Side-chain changes in a minibinder against a Parafilimonas terrae PIN domain protein

The surface covered by the binder was largely helical, with leucine, isoleucine and tyrosine side chains lying among charged and polar ones. It belonged to a predicted nucleic acid-binding protein from Parafilimonas terrae that contains a PIN domain. All complexes described here were modelled, and the binding outcomes drawn from them are predictions, not measurements.

Target sequence: MAFRIMLDSNIILDLSLQRSDDLEDLKSIYRKIIEGEFRCYSTTSIIHTCAHFLIKSVKLQIAKEILLSLLVNVKIIEANHDLVKDAIQSGFIDIEDALQYYTALHHKVDCVLSRDKKFIKAAKPQLPVYDPATFIKKFMN

Starting minibinder, 68 residues: MSIFEKFKNPSDAADFWFLYMRALNVAKSGDPEAREKAIEEAKKFFKEKGLDSEFFIKEFERALDEGQ

Predicted complex (target, then binder):
């Protein structure tokens, strides 16, 4: 069973627009996803956030093509009603982080990738959150 | 069928994905010299992989034009 990961919206966005100081790290991770070493998941909420920012940077048709290209290798997982309630009732200060984290936890994702230090700190031992450089060091070297 | 789904070899799919995304950034720049270089890279890629380069190059050029 392949190692299961979720990328937060900022990582997906930076990868899609080919920008950021750590772009080479993102590219090496995404190559492993395309090659099947990692199973990558996302949510409708993450896709909605990515679409919102993509249409500000590129024409609508290009944004659609980028999103469809990602969905070839990134599977959508969803929260049910009760899981959403549990996420909102959690100790996470950021509700979007809580929703993403609890959805990933429920679907037995092995880790979440994010640069957000507050999100990384809030993570439980059962589902760690790593920045891209830390993820590479732990799982790709 | 999406152009991204036409690769049987996952490594080729990855190489093409990155080539395509880089080309979209080139289109945003509007630099005609960079555009021509991106087209040449794509032609070389498709030729090396034995793909129908005429079809793929036209799709690639469309993306470059619509990315402006």

The binder initially met the target mainly through helix 1, with further contacts from its N-terminal loop and helix 3. Each trial altered the best design so far, beginning with this sequence.

Trial 1. S11Q, E66S and Q68E changed peripheral binder residues. S11 in helix 1 had grazed target R31 and E35, E66 in helix 3 had brushed target K59, Q61 and I62, and loop residue Q68 had just reached K59. With these changes, binding was expected to decrease relative to the starting design. No reliable complex emerged, and the faint original contacts did not explain the loss.

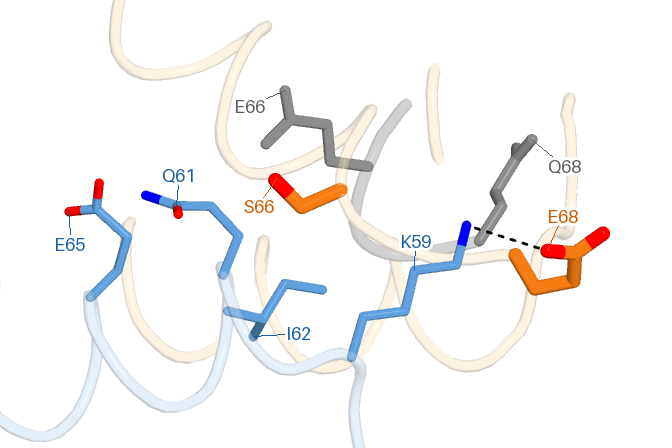
Binder changes E66S and Q68E near target K59, Q61, I62 and E65, with old side chains in gray, new ones in orange and target residues in blue. Dashes in these pictures mark polar contacts in a single prediction; the description keeps to bonds found in a majority of the models.

Trial 2. A14E and R22N in helix 1 were combined with E66R. Binder A14 had rested against target R31 and I34, R22 had lain near the like charge of target K27, and E66 was peripheral. The variant was predicted to be a much weaker binder than the starting design. Its placement was uncertain. Glutamate may have been too large for the alanine's space, although its effect was not isolated.

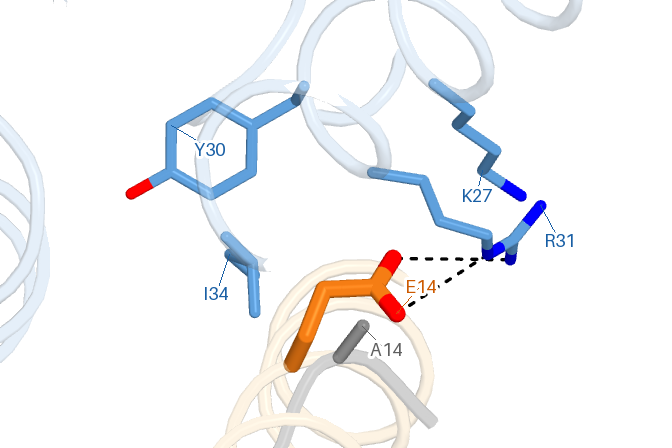
Binder change A14E beside target K27, Y30, R31 and I34.

Trial 3. E5M replaced a glutamate in the binder's N-terminal loop that had leaned on target V72. Weaker binding was computed, and no dependable pose was found. Methionine would ordinarily suit a valine neighbour, so the original contact offered no clear explanation.

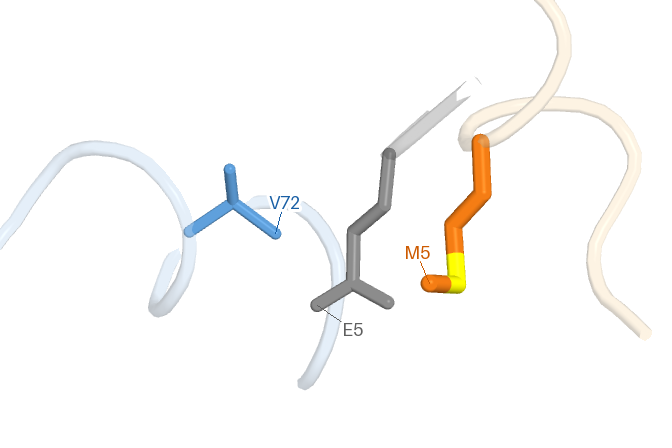
Binder change E5M beside target V72.

Trial 4. W17Y altered the helix 1 tryptophan, which had nestled against target L15, Y30 and I34 and formed a hydrogen bond with target S69. The binder was now predicted to bind less readily. Its new contacts could not be assigned. Tyrosine can also donate a hydrogen bond, but its smaller ring probably could not span the same surface.

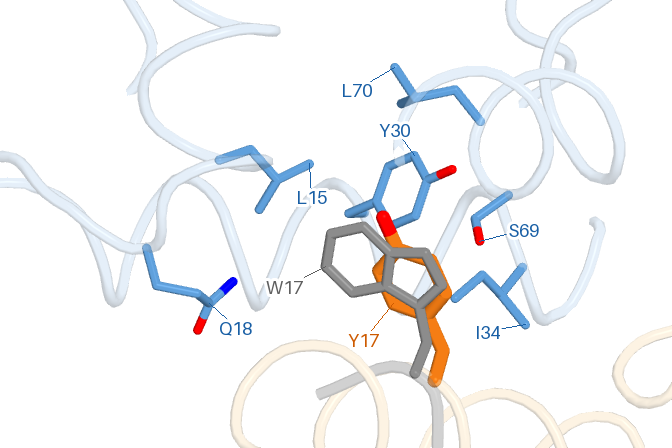
Binder change W17Y among target L15, Y30, I34, S69 and L70.

Trial 5. W17F changed the same tryptophan, together with S53T and I57L at helix 3 positions that had no lasting contact with the target. The modelled interaction lost strength against the starting design, and the binder's position was unresolved. Phenylalanine lacks both the reach and the hydrogen-bond donor of tryptophan, a plausible cause, though the helix 3 changes may have contributed.

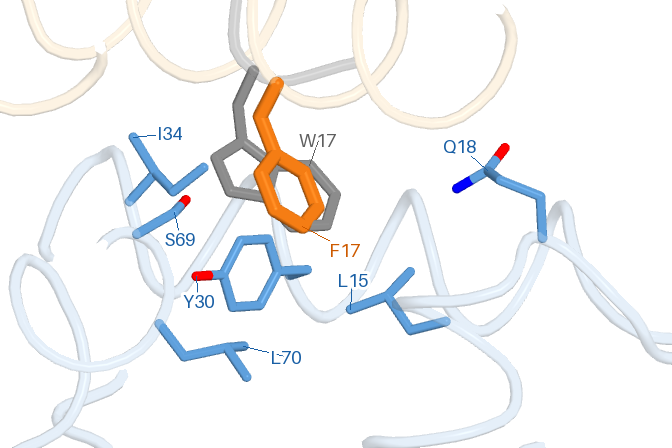
Binder change W17F among target L15, Y30, I34, S69 and L70.

Trial 6. Y20F, L24F and N25D all lay in helix 1. Binder Y20 had formed a hydrogen bond with target E65, L24 had covered target I62 and I66, and N25 had skimmed target L17 and Q18. Their predicted effect was to reduce binding. No trustworthy complex resulted. Loss of the tyrosine hydroxyl, crowding at position 24 or the added charge could each have been responsible.

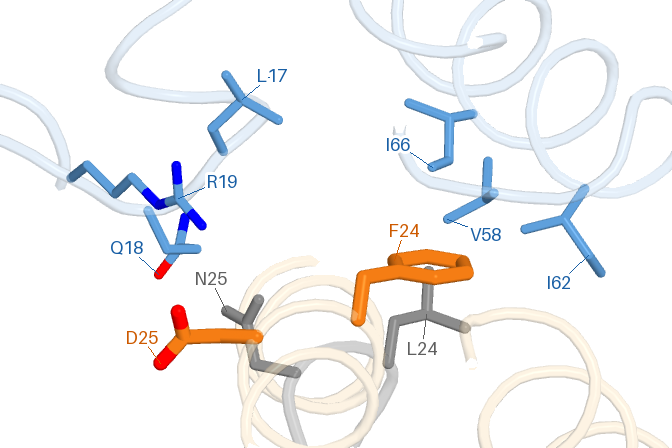
Binder changes L24F and N25D near target L17, Q18, I62 and I66.

Trial 7. A13L enlarged a helix 1 alanine that had only just reached target I34. Binding was expected to increase, and the variant became the best design so far. L13 sat against I34, probably burying more of that hydrophobic side chain. Elsewhere, binder S2 met target L68, E5 loosened from target V72, and R22 no longer lay close to target K27.

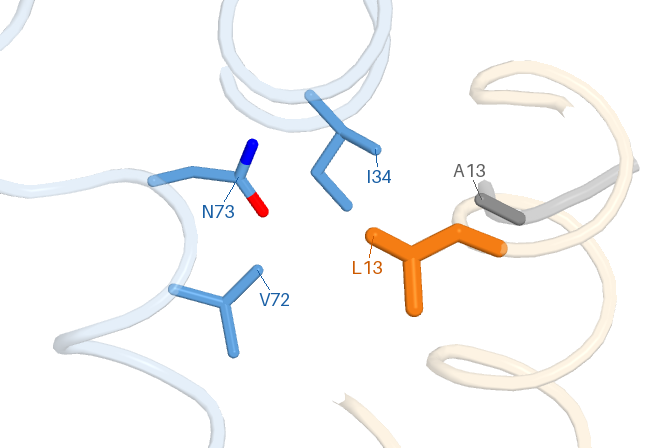
Binder change A13L near target I34, V72 and N73.

Trial 8. A14L, D65G and E66A were added to the A13L design. Binder A14 had abutted target R31 and I34; in helix 3, D65 had made no regular contact and E66 had lain against target K59 and I62. This variant was predicted to be by far the weaker binder and could not be placed reliably. As in trial 2, a larger residue at position 14 may have obstructed close approach, but glycine could also have destabilized helix 3.

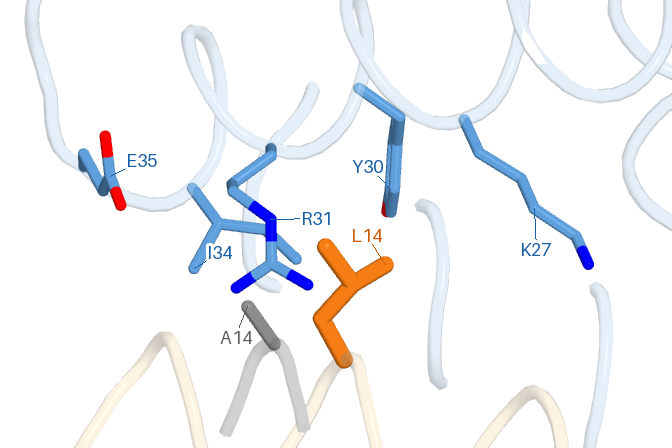
Binder change A14L beside target Y30, R31, I34 and E35.

Trial 9. F18L and N25Y in helix 1 accompanied E66D. Binder F18 had spanned target K27, Y30 and R31, N25 had lightly touched target L17 and Q18, and E66 had met target K59 and I62. Weaker binding was computed than for the A13L design. L18 retained only K27 and D66 only I62, while Y25 settled against target Q18. That gain apparently did not offset the reduced coverage by the two smaller side chains.

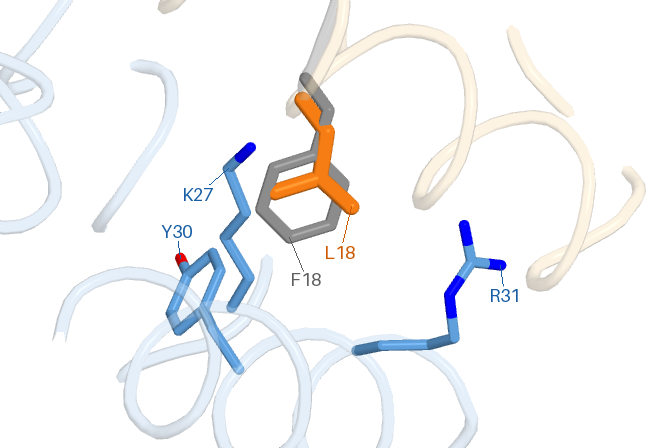
Binder change F18L beside target K27, Y30 and R31.

Trial 10. W17I was paired with G67L in the C-terminal loop. Binder W17 had engaged target L15, Y30, I34 and S69, whereas G67 had made glancing contact with target S57, V58 and I62. The binder was now predicted to bind far less readily, with no well-defined pose. Branched isoleucine probably could not replace the broad, flat indole, and losing the flexible glycine may have added to the cost.

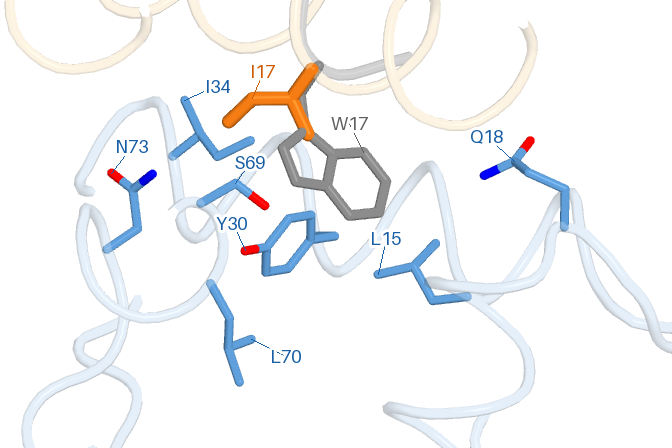
Binder change W17I among target L15, Y30, I34, S69 and L70.

Trial 11. F4Y in the N-terminal loop was combined with M21I and L24W in helix 1. Binder F4 had contacted target S69, M21 had reached target Q18 and I66, and L24 had covered target I62 and I66. The modelled interaction lost much of its strength against the best design so far, and its geometry was uncertain. A rigid isoleucine and a bulky tryptophan may have fitted poorly around I66, although neither was tested alone.

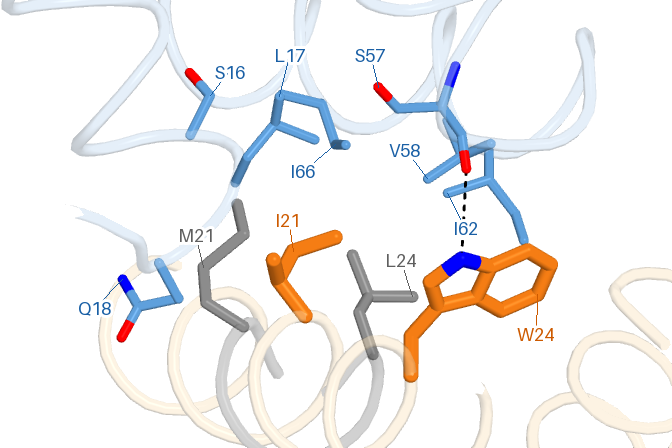
Binder changes M21I and L24W near target L17, Q18, V58, I62 and I66.

Trial 12. W17S and F18E replaced adjacent aromatic residues in helix 1, which together had contacted target L15, K27, Y30, R31, I34 and S69. Their predicted effect was to reduce binding sharply. No credible pose was obtained. Any attraction of glutamate to K27 or R31 was probably outweighed by the loss of nonpolar surface.

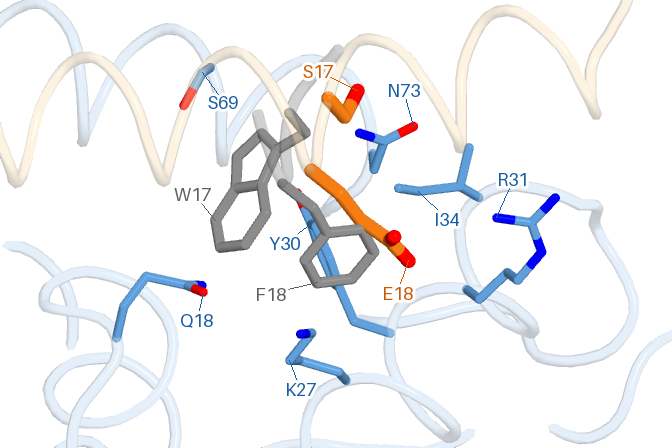
Binder changes W17S and F18E near target K27, Y30, R31, I34 and S69.

Trial 13. E5K reversed the charge of a binder loop residue that by then only grazed target V72. Binding was expected to decrease relative to the A13L design. K5 lay against V72 and binder Y20 formed a hydrogen bond with target E65, but S2 left target L68 and R22 again approached target K27. Added positive charge may have been unfavorable, though the loss with neutral methionine in trial 3 suggested that glutamate itself was useful.

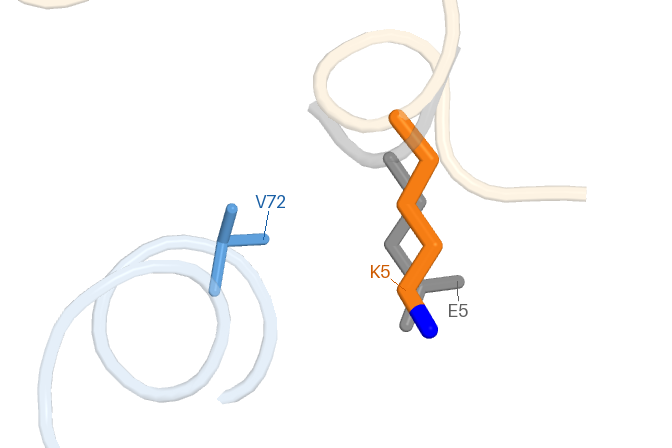
Binder change E5K beside target V72.

Trial 14. R22D and K28N removed positive charges from helix 1. Binder R22 had held no persistent contact, and K28 had brushed target L17, S57 and V58. Built from the A13L design, the variant was predicted to be the stronger binder, and both changes were kept. D22 contacted target Q18, while N28 fitted against target V58 and I62 and formed a hydrogen bond with the backbone of target K59. Binder W17 settled onto target S69, now bonding to its backbone, and F4 gained target V72, although S2 and E66 lost target L68 and I62, respectively. Both the amide's fit and reduced repulsion from target lysines may have helped.

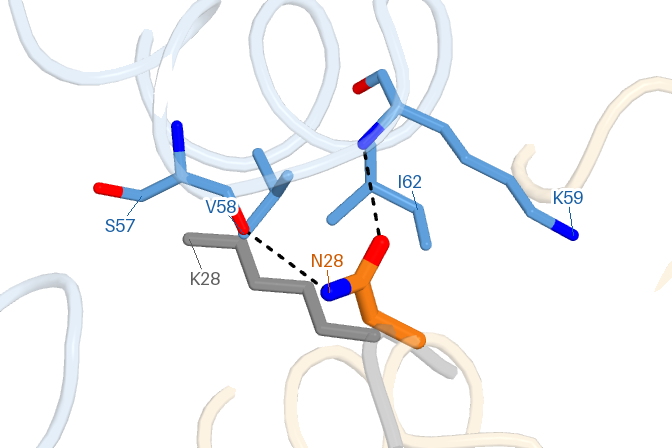
Binder change K28N near target S57, V58, K59 and I62, with the old binder superimposed on the new pose.

Trial 15. W17F was made alone in this new background, where the tryptophan had contacted target Y30, I34, S69 and L70 and bonded to the S69 backbone. Weaker binding was computed. F17 kept Y30, I34 and S69 but lost L70 and the hydrogen bond, suggesting that the indole's size and its NH group both mattered.

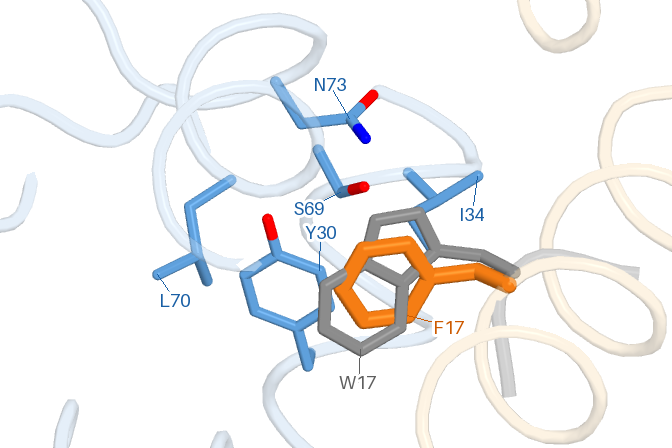
Binder change W17F among target Y30, I34, S69, L70 and N73.

Trial 16. F18K replaced the helix 1 ring that had lain against target K27 and Y30. The binder was now predicted to bind much less readily, and its contacts could not be established. Lysine probably sacrificed aromatic packing while bringing positive charge near target K27 and R31. The earlier leucine and glutamate variants were also consistent with a preference for the ring.

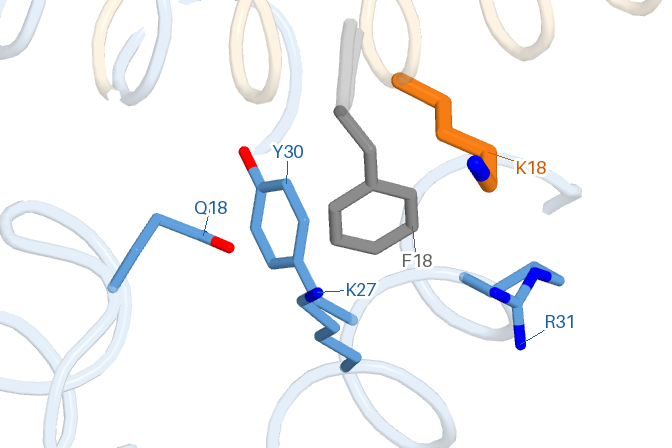
Binder change F18K near target Q18, K27, Y30 and R31.

Trial 17. L24A shortened a helix 1 side chain that had rested on target E65 and I66. The modelled interaction kept about the strength of the best design so far, and the change was not adopted. A24 contacted target I62. Binder F4 lost target V72, and W17 exchanged its packing and backbone bond at target S69 for another hydrogen bond to that residue. Leucine's bulk thus appeared dispensable.

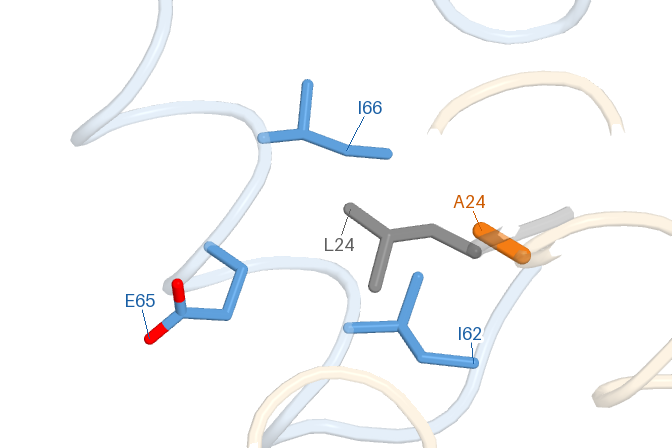
Binder change L24A beside target I62, E65 and I66.

Trial 18. F4L, K37E and A63T were made together. Binder F4 had contacted target S69 and V72, K37 in helix 2 had made no sustained contact, and A63 in helix 3 had met target E65. Their predicted effect was to boost binding, and all were retained. L4 and T63 kept the same partners, and E37 remained off the interface. Binder M21 shifted from target S16 to S69, and E66 gained a hydrogen bond with target Q61. Small packing adjustments or a more negative binder could account for the gain, which could not be assigned to any one change.

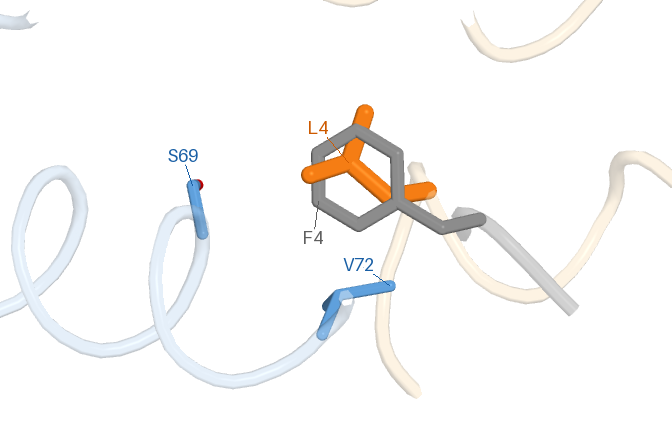
Binder change F4L beside target S69 and V72.

The best design overall came from trial 18 and carried F4L, A13L, R22D, K28N, K37E and A63T. It was predicted to bind far better than the starting design, and its interface was modelled with confidence.

Final sequence: MSILEKFKNPSDLADFWFLYMDALNVANSGDPEAREEAIEEAKKFFKEKGLDSEFFIKEFERTLDEGQ

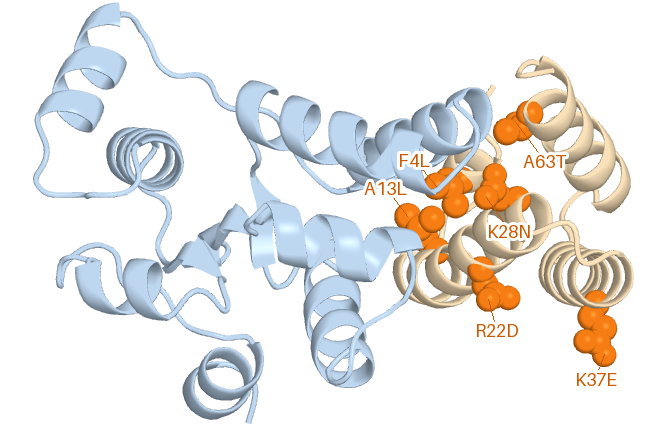
The whole final complex, with the target in pale blue, the binder in pale orange and side chains that differ from the start as orange spheres.

Taken together, the predictions favor an interface carried by binder helix 1, with an aromatic core. Tryptophan at position 17 covered target Y30, I34 and L70 and bonded to the S69 backbone, while phenylalanine at 18 lay against target K27 and Y30. Beside them, the predictions favor leucine at 13 to reach target I34 and, less certainly, a small residue at 14. Binder D15 kept its salt bridge with target R31 but was never varied. The hydrogen bond from binder Y20 to target E65 and the contact of M21 with target I66 were also present in the final design, though probed only in combined changes.

Around this core, the favored combinations had leucine at binder position 4, aspartate at 22, glutamate at 37, threonine at 63, and asparagine at 28, which bonded to the backbone of target S57 and K59. Position 5 fared best as glutamate, and position 24 accepted leucine or alanine. The predictions argue against replacing W17 or F18 and, more tentatively, against enlarging position 14, placing an aromatic ring at 24 or bringing positive charge close to target K27 and R31.